A phenylalanine in one of the target's helices, nestled against a cluster of binder side chains, was the most distinctive residue of this site. The target was a PRC-barrel domain-containing protein from Hymenobacter, and the design was a helical minibinder of 94 residues. All structures and binding effects described here were computed, not measured.

Target: MPEYKDLAVGEAVYYPFEKAVGLIYETYTFVDGPDHRPGVSLLLSDGRNVGGFNAEEADLYLVPLGDTGLRYEFADVGQLASDYRRGVFAEAFHNAHVLHLSRTLASAPQR

Starting binder: SEARRREAAREREDLRVRLAWLDNEYRSFLVFIEYIKKTRPPEEARRIWDRKMQYFRDRLAQLKRRLKAYLEKFGGREFTPEEVDRAIEELRRE

Co-folded model of the target and the binder:
């Protein structure tokens, strides 16, 4: 969906600069900004974390893929990292990757 | 007790990982901003820089507050800002 106001934990994005899908694992409010939408931090499909995207940066540099259906809460980031290694997010990453590729192919001539 | 020691260790490890992740985010941003500086107007690059620096300052301040609370909870006394700053640097070096 093109509306970025729904960026939340459990949603996926494509991050073109890193050529990777990411899951939003944490949101935050910028202290000094006019935009009331939360900023986001990502867990990328390769296990790296990138963060500090305010709403403007998310609008410009992230491509929303939508809700993955994942409902995940963590007690601490160590659990999050361990769960990544155990494959807890594998289906969500797969679904996000498939959606991204599907949209890319749909924008190309089908002949 | 064993349970209390395990809780303290887990909370400290969470703080350590969060600090390392924030440092990773900062290093990734330094790569990203060089790309932005080469491809976008200088005013846009400066706005992005200023906002991201505020984000890093805010997140570090939050981590310092959490570390202070942790130290006071498990150390049984108040900790000064200077002690917390030293603890951050020790945590960063692990």
């Amino acid at each position: 969906m093109p509306e970025y106001k729904d960026l939340a934990v459990g949603e996926a994005v494509y991050y073109p600069f890193e050529k990777a899908v990411g899951l939003i694992y944490e949101t935050y409010t910028f202290v000094d900004g006019p935009d009331h939408r939360p900023g986001v931090s990502l867990l990328l499909s390769d296990g790296r974390n990138v963060g500090g995207f305010n709403a403007e940066e998310a609008d410009l540099y992230l491509v929303p893929l939508g809700d993955t259906g994942l409902r995940y809460e963590f007690a601490d980031v160590g659990q999050l990292a361990s769960d990544y290694r155990r494959g807890v997010f594998a289906e969500a990453f797969h679904n996000a990757h498939v959606l991204h590729l599907s949209r890319t192919l749909a924008s190309a001539p089908q002949r | 007790s064993e349970a209390r020691r395990r809780e303290a260790a887990r909370e400290r490890e969470d703080l350590r990982v969060r600090l390392a992740w924030l440092d990773n985010e900062y290093r990734s941003f330094l790569v990203f901003i060089e790309y932005i500086k080469k491809t976008r107007p200088p005013e846009e690059a400066r706005r992005i820089w200023d906002r991201k620096m505020q984000y890093f300052r805010d997140r570090l301040a939050q981590l310092k507050r959490r570390l202070k609370a942790y130290l006071e909870k498990f150390g049984g006394r108040e900790f000064t800002p200077e002690e917390v700053d030293r603890a951050i640097e020790e945590l960063r070096r692990e």

Each mutant was made from the best design so far and compared with it. Residues belong to the binder unless assigned to the target.

## Mutant 1: positions 40, 44 and 48

In p.Arg40Ser/p.Glu44Arg/p.Ile48Leu, all the old residues lay near target Tyr61. Glu44 hydrogen-bonded to it, while the loop residue Arg40 and Ile48 only grazed it. Relative to the starting design, the replacements weakened the predicted association. Leu48 packed against target Glu57 and Tyr61, but Ser40 found no steady partner and Arg44 lost the hydrogen bond. Asp14 and Arg18 also lost contacts, apparently adding to the cost.

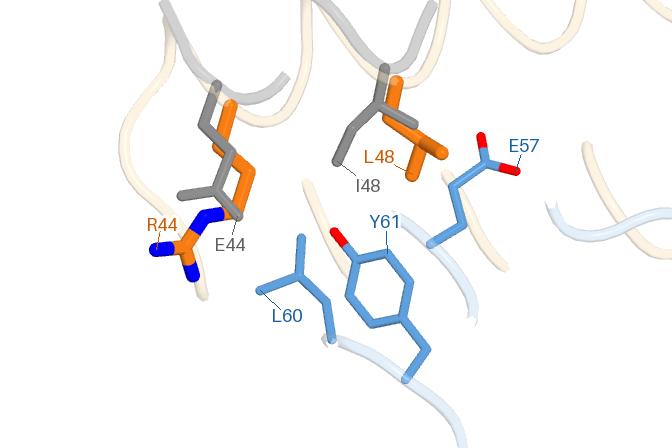
Replacements p.Ile48Leu/p.Glu44Arg beside target Glu57, Leu60 and Tyr61, with old side chains gray, new ones orange and target residues blue. Here and below, any dashes link polar atoms that lie close in one sampled model; the text follows the consensus of the predictions, so the two can differ.

## Mutant 2: positions 14, 28 and 59

The replacements p.Asp14Thr/p.Ser28Asn/p.Arg59Lys spanned the first two helices. Asp14 hydrogen-bonded to the backbone of target Val77, close to the like-charged target Asp76. Ser28 brushed target Val50, and Arg59 formed a salt bridge with target Glu26. With these replacements in place, predicted binding fell sharply. No reliable pose emerged, leaving the cause unresolved.

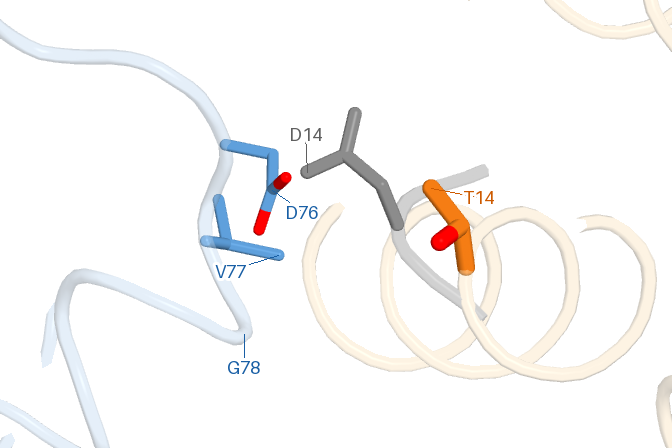
Replacement p.Asp14Thr beside target Asp76, Val77 and Gly78.

## Mutant 3: positions 28 and 51

In p.Ser28Asn/p.Arg51Gln, the serine near target Val50 was replaced along with an arginine paired with target Glu56. Computed binding was far weaker, and the binder could not be placed with confidence. Neutral glutamine cannot form a salt bridge, a plausible cause, though Asn28 was not excluded.

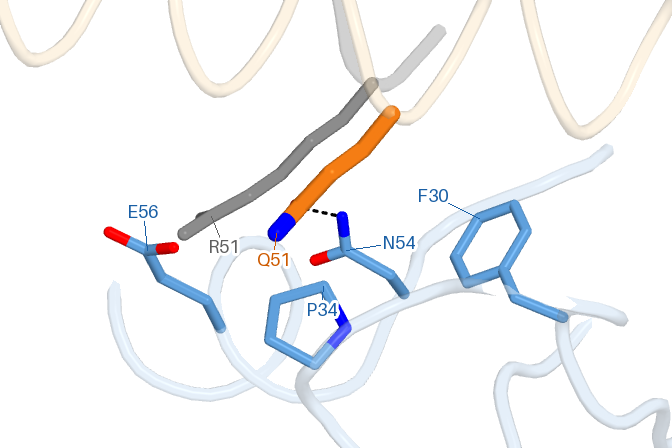
Replacement p.Arg51Gln near target Phe30, Asn54 and Glu56.

## Mutant 4: positions 10 and 51

The replacements p.Arg10Asn/p.Arg51Lys changed arginines that bridged to target Asp76 and Glu56, respectively. The binder bearing them was predicted to hold the target less well. Lys51 kept its salt bridge, but Asn10 made no steady contact, and Glu25 lost its hydrogen bond to target Tyr25. Removing a positive charge beside an aspartate may have contributed.

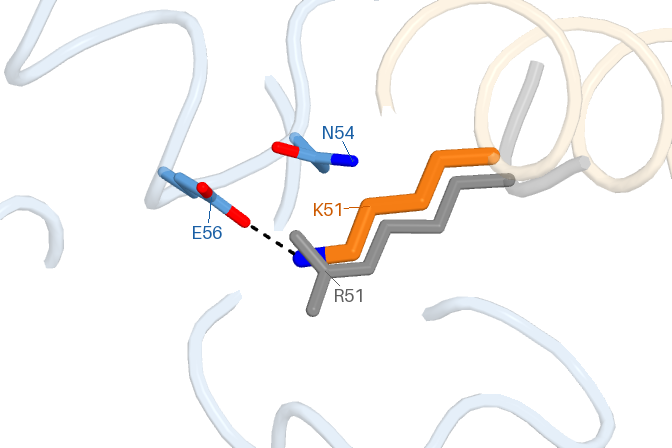
Replacement p.Arg51Lys beside target Asn54 and Glu56.

## Mutant 5: positions 24 and 51

The pair p.Asn24Asp/p.Arg51Glu introduced acids where Asn24 had skimmed target Asn49 and Arg51 had paired with target Glu56. This mutant was predicted to lower affinity greatly, and it had no dependable pose. Glu51 probably met repulsion from target Glu56 and Glu57.

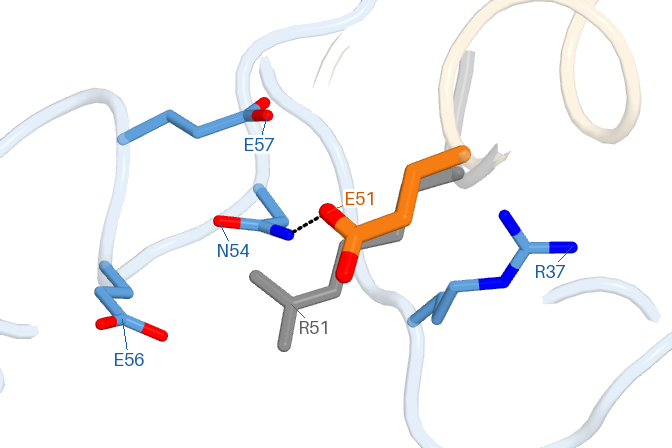
Replacement p.Arg51Glu near target Arg37, Asn54, Glu56 and Glu57.

## Mutant 6: positions 14 and 28

In p.Asp14Asn/p.Ser28Asn, asparagines replaced the acid beside target Asp76 and the serine that brushed target Val50. The modelled binder far outperformed the starting design, and both replacements were carried forward.

Asn14 still packed against target Asp76, now without a like charge, and hydrogen-bonded to the backbone of target Gly78. Asn28 reached target Arg48 and Val50 and bonded to the backbone of target Asn49. Trp21 and Glu25 gave up their hydrogen bonds to that asparagine, but Trp21 gained packing with target Leu43, and Val17 with target Ala81.

Relieved repulsion and a longer polar side chain could both have helped. Since Asn28 was also present in mutants 2 and 3, their losses more likely arose from the accompanying replacements.

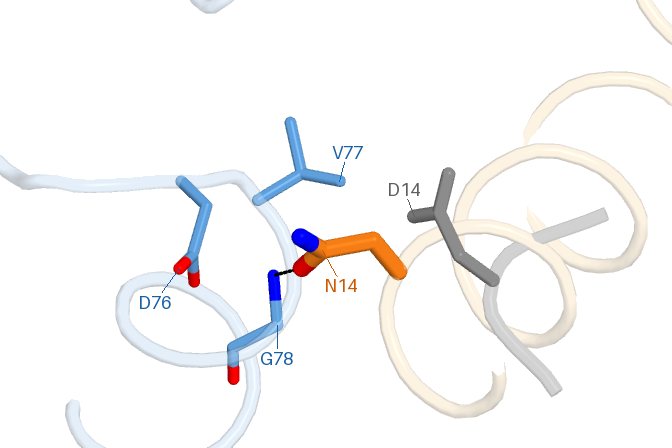
Replacement p.Asp14Asn beside target Asp76, Val77 and Gly78.

## Mutant 7: positions 25 and 52

The replacements p.Glu25Leu/p.Lys52Gln altered residues facing the target's strands. Glu25 hydrogen-bonded to target Tyr25 and Ser41, while Lys52 bonded to the backbone of target Gly51 and Gly52 and paired with target Glu57. Relative to the best design so far, the predicted association weakened greatly, leaving no trustworthy pose. Leucine cannot accept bonds from hydroxyl groups and glutamine lacks lysine's charge, so either might have been responsible.

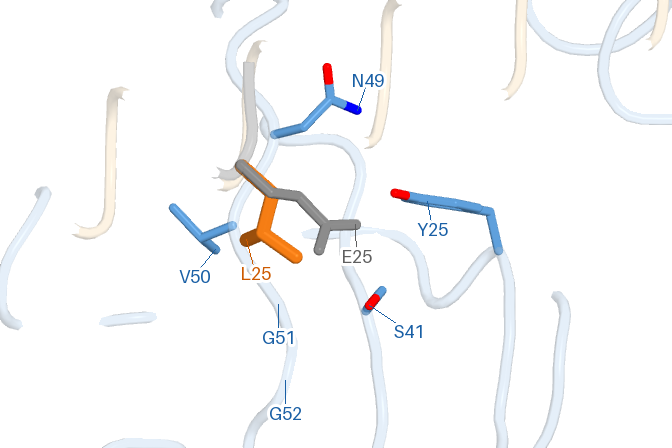
Replacement p.Glu25Leu, overlaid on the earlier pose, near target Tyr25, Ser41 and Asn49.

## Mutant 8: positions 14 and 17

In p.Asn14Gly/p.Val17Leu, the asparagine had bonded to the backbone of target Gly78, and the valine had rested on target Val77 and Ala81. With this pair in place, predicted binding dropped steeply and the pose became uncertain. Glycine offers no side chain and tends to loosen helices, while leucine may have crowded the target's helix.

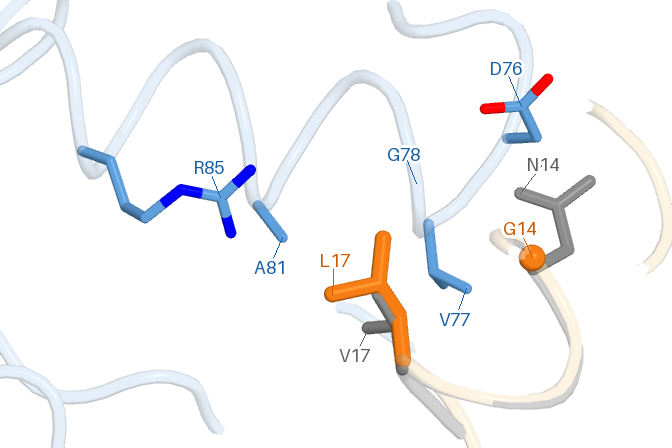
Replacements p.Val17Leu/p.Asn14Gly, overlaid on the earlier pose, near target Asp76, Val77, Gly78 and Ala81.

## Mutant 9: positions 10 and 55

The pair p.Arg10Lys/p.Tyr55Phe changed an arginine that now only grazed target Asp76 and a tyrosine lying against target Tyr28, Phe30, Gly51 and Gly52. The tyrosine also hydrogen-bonded to target Ser41. Computed binding was much weaker, without a credible pose. Lysine preserved the charge, so suspicion fell on the missing hydroxyl.

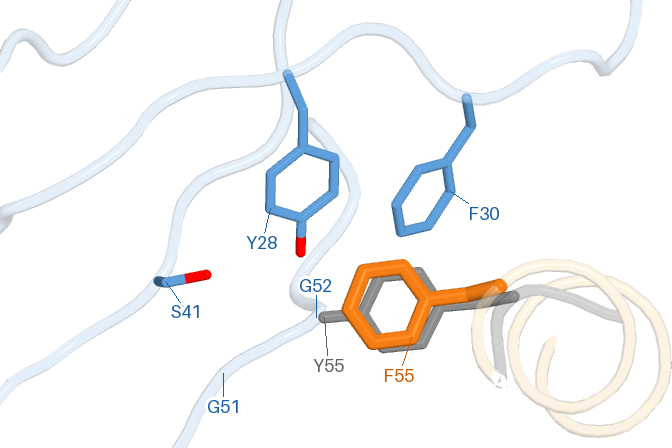
Replacement p.Tyr55Phe among target Tyr28, Phe30 and Ser41.

## Mutant 10: positions 21 and 28

The replacements p.Trp21Thr/p.Asn28Trp moved a tryptophan along the first helix. Trp21 had nestled among target Tyr25, Leu43, Asn49, Val77, Leu80 and Ala81, and Asn28 had bonded to the backbone of target Asn49. The binder bearing them was expected to adhere far less well, and its placement was unresolved. Threonine probably left the largely hydrophobic patch uncovered, and Trp28 may have been too bulky.

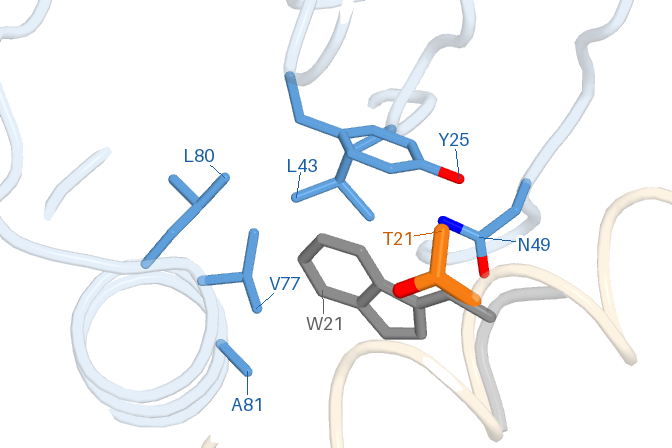
Replacement p.Trp21Thr, overlaid on the earlier pose, among target Tyr25, Leu43, Val77 and Leu80.

## Mutant 11: positions 16 and 55

In p.Arg16His/p.Tyr55Phe, the arginine had sat near the like-charged target Arg85, and the tyrosine had bonded to target Ser41. The mutant was predicted to reduce affinity greatly, with no convincing pose. Histidine should have eased repulsion, so this second loss with Phe55 again suggested that the hydroxyl mattered, although it was never removed alone.

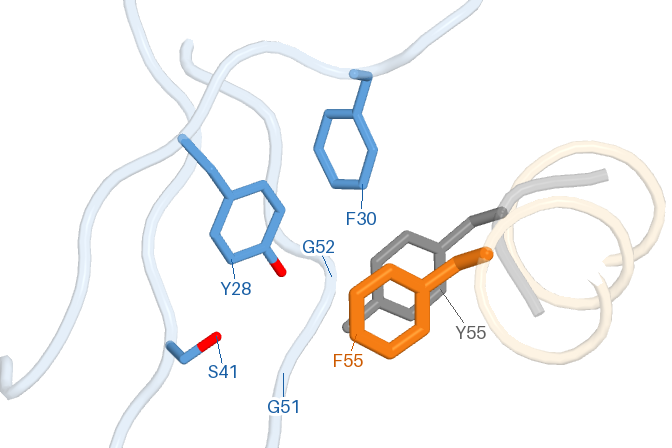
Replacement p.Tyr55Phe beside target Ser41, Gly51 and Gly52.

## Mutant 12: positions 24 and 32

The pair p.Asn24Asp/p.Phe32Ala changed an asparagine that now packed against target Arg48 and Asn49, bonding to the latter's backbone, and a phenylalanine touching target Phe17 and Tyr61. In the prediction, the binder performed about like the best design so far, and the pair was not kept. Asp24 retained the backbone bond, and Ala32 touched only target Phe17. Either the large ring was dispensable or the effects cancelled. This tolerance of Asp24 also pointed to Glu51 as the liability in mutant 5.

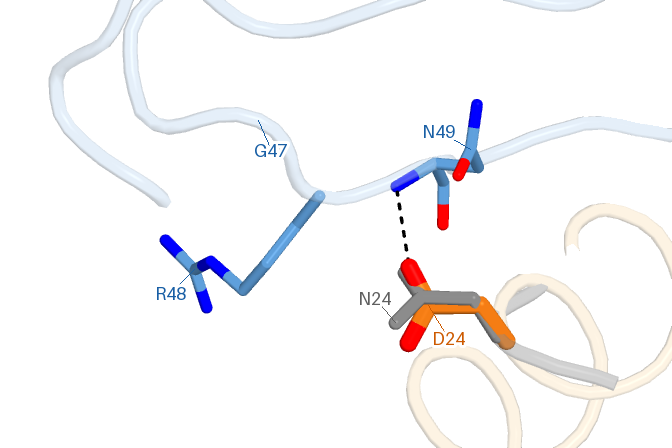
Replacement p.Asn24Asp beside target Gly47, Arg48 and Asn49.

## Mutant 13: positions 17, 48 and 55

In p.Val17Ala/p.Ile48Met/p.Tyr55Lys, the valine had packed against target Val77 and Ala81, the isoleucine had grazed target Glu57, and the tyrosine had covered the target's aromatic and glycine patch. The replacements markedly weakened the predicted association, and no pose could be trusted. Flexible lysine probably could not stand in for a flat ring, and alanine offered less packing surface.

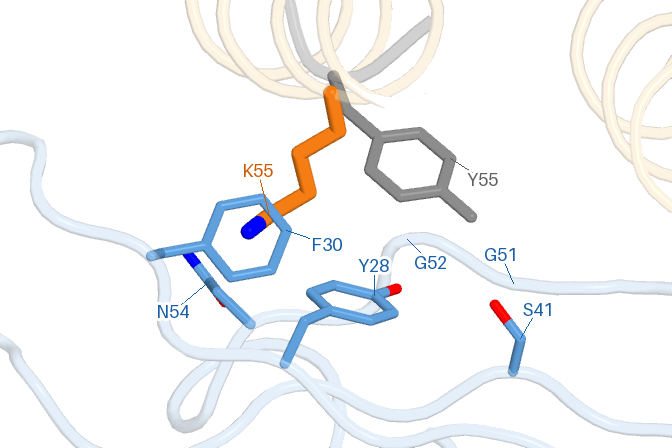
Replacement p.Tyr55Lys, overlaid on the earlier pose, near target Tyr28, Phe30 and Ser41.

## Mutant 14: positions 10, 44 and 59

The replacements p.Arg10Met/p.Glu44Ala/p.Arg59Pro removed light contacts with target Asp76 and Tyr61, along with the salt bridge from Arg59 to target Glu26. With them in place, predicted binding fell heavily, and no reliable complex emerged. Proline, uncharged and liable to distort the second helix, was the likeliest cause.

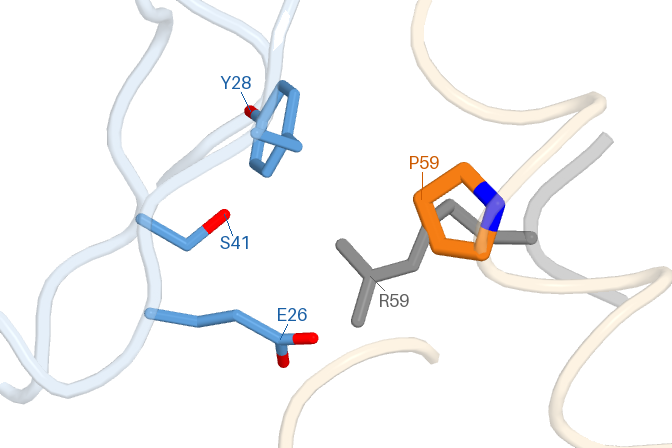
Replacement p.Arg59Pro, overlaid on the earlier pose, near target Glu26, Tyr28 and Ser41.

## Mutant 15: positions 32, 35 and 51

In p.Phe32Tyr/p.Tyr35Gln/p.Arg51His, both old aromatics had packed against target Phe17, and Arg51 had by now paired with target Glu57. Computed binding was far weaker, with the pose in doubt. Short, mostly neutral histidine probably could not sustain the salt bridge, and the aromatic cluster may also have suffered.

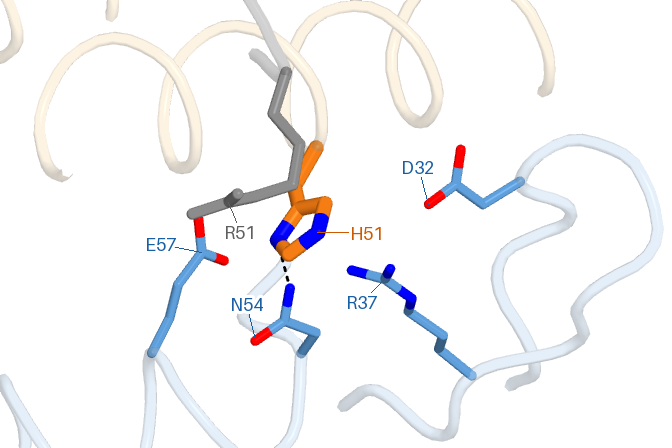
Replacement p.Arg51His near target Asp32, Asn54 and Glu57.

## Mutant 16: positions 11, 24 and 88

The replacements p.Glu11Gln/p.Asn24Asp/p.Ile88Val changed the asparagine beside target Arg48 and Asn49, plus two residues with no steady target contact. The binder bearing them was predicted to hold the target better, and all three were carried forward. Asp24 kept the backbone bond to target Asn49, while Gln11 and Val88 stayed out of contact. The contacts did not explain the gain, though an acid near target Arg48 might have been favorable.

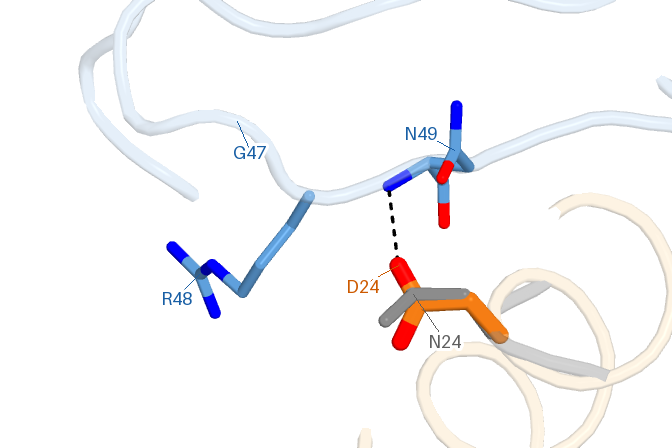
Replacement p.Asn24Asp near target Gly47, Arg48 and Asn49.

## Mutant 17: positions 25 and 55

In p.Glu25Pro/p.Tyr55Ala, both old residues had hydrogen-bonded to target Ser41 and packed against target Gly51. The mutant was predicted to lower affinity substantially. The binder adopted a different pose, in which neither new residue steadily touched the target. Losing both polar groups and the ring, perhaps with a proline kink in the first helix, probably dislodged it.

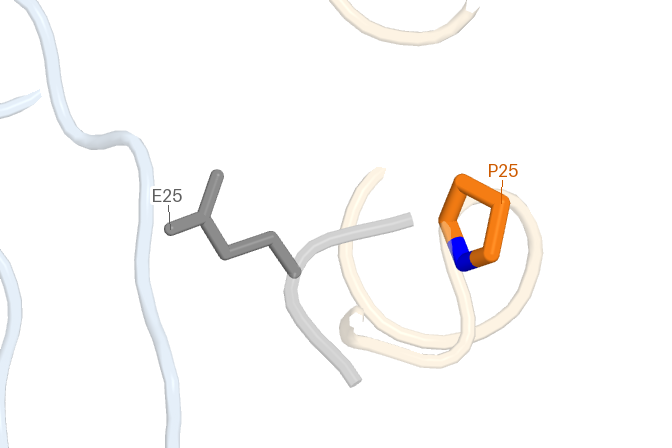
Replacement p.Glu25Pro, with the old binder overlaid on the new pose and no target residue close enough to be drawn.

## What the target asked of a binder

The best design overall was mutant 16, which carried p.Glu11Gln/p.Asp14Asn/p.Asn24Asp/p.Ser28Asn/p.Ile88Val. Its predicted binding far exceeded that of the starting design, and its interface was modelled with confidence.

Final binder: SEARRREAARQRENLRVRLAWLDDEYRNFLVFIEYIKKTRPPEEARRIWDRKMQYFRDRLAQLKRRLKAYLEKFGGREFTPEEVDRAVEELRRE

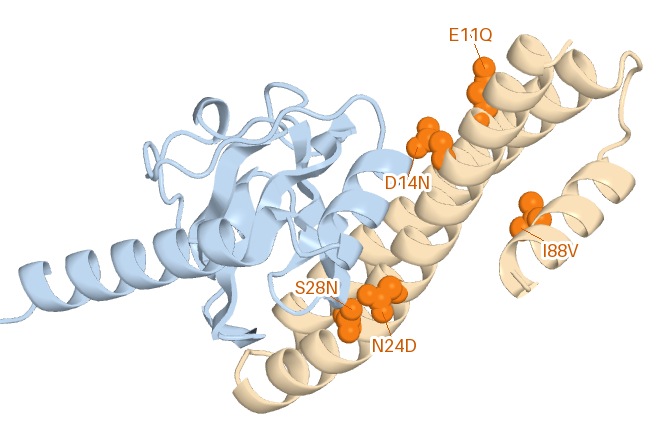
The final complex, with the target pale blue, the binder pale orange and side chains that differ from the start as orange spheres.

Because replacements always came in groups, the preferences at single positions remained inferences. The predictions favored Trp21 on the hydrophobic patch around target Leu43 and Leu80, with a compact Val17 beside it. They also favored Tyr55, its ring against the target's aromatics and glycines and its hydroxyl sharing target Ser41 with Glu25. Val31, Phe32 and Tyr35 covered target Phe17, although alanine was tolerated at position 32 alongside Asp24.

Along the target's backbone, the predictions favored short polar side chains: neutral Asn14 near target Asp76, and Asp24 and Asn28 at target Asn49. Positive charges suited the target's acids, with Arg10 facing Asp76, Arg18 and Arg59 facing Glu26, and Arg51 and Lys52 facing Glu57. The computed outcomes argued against acids facing acids, neutral residues at positions 51 and 52, prolines in the contacting helices, and any trimming of Trp21 or Tyr55.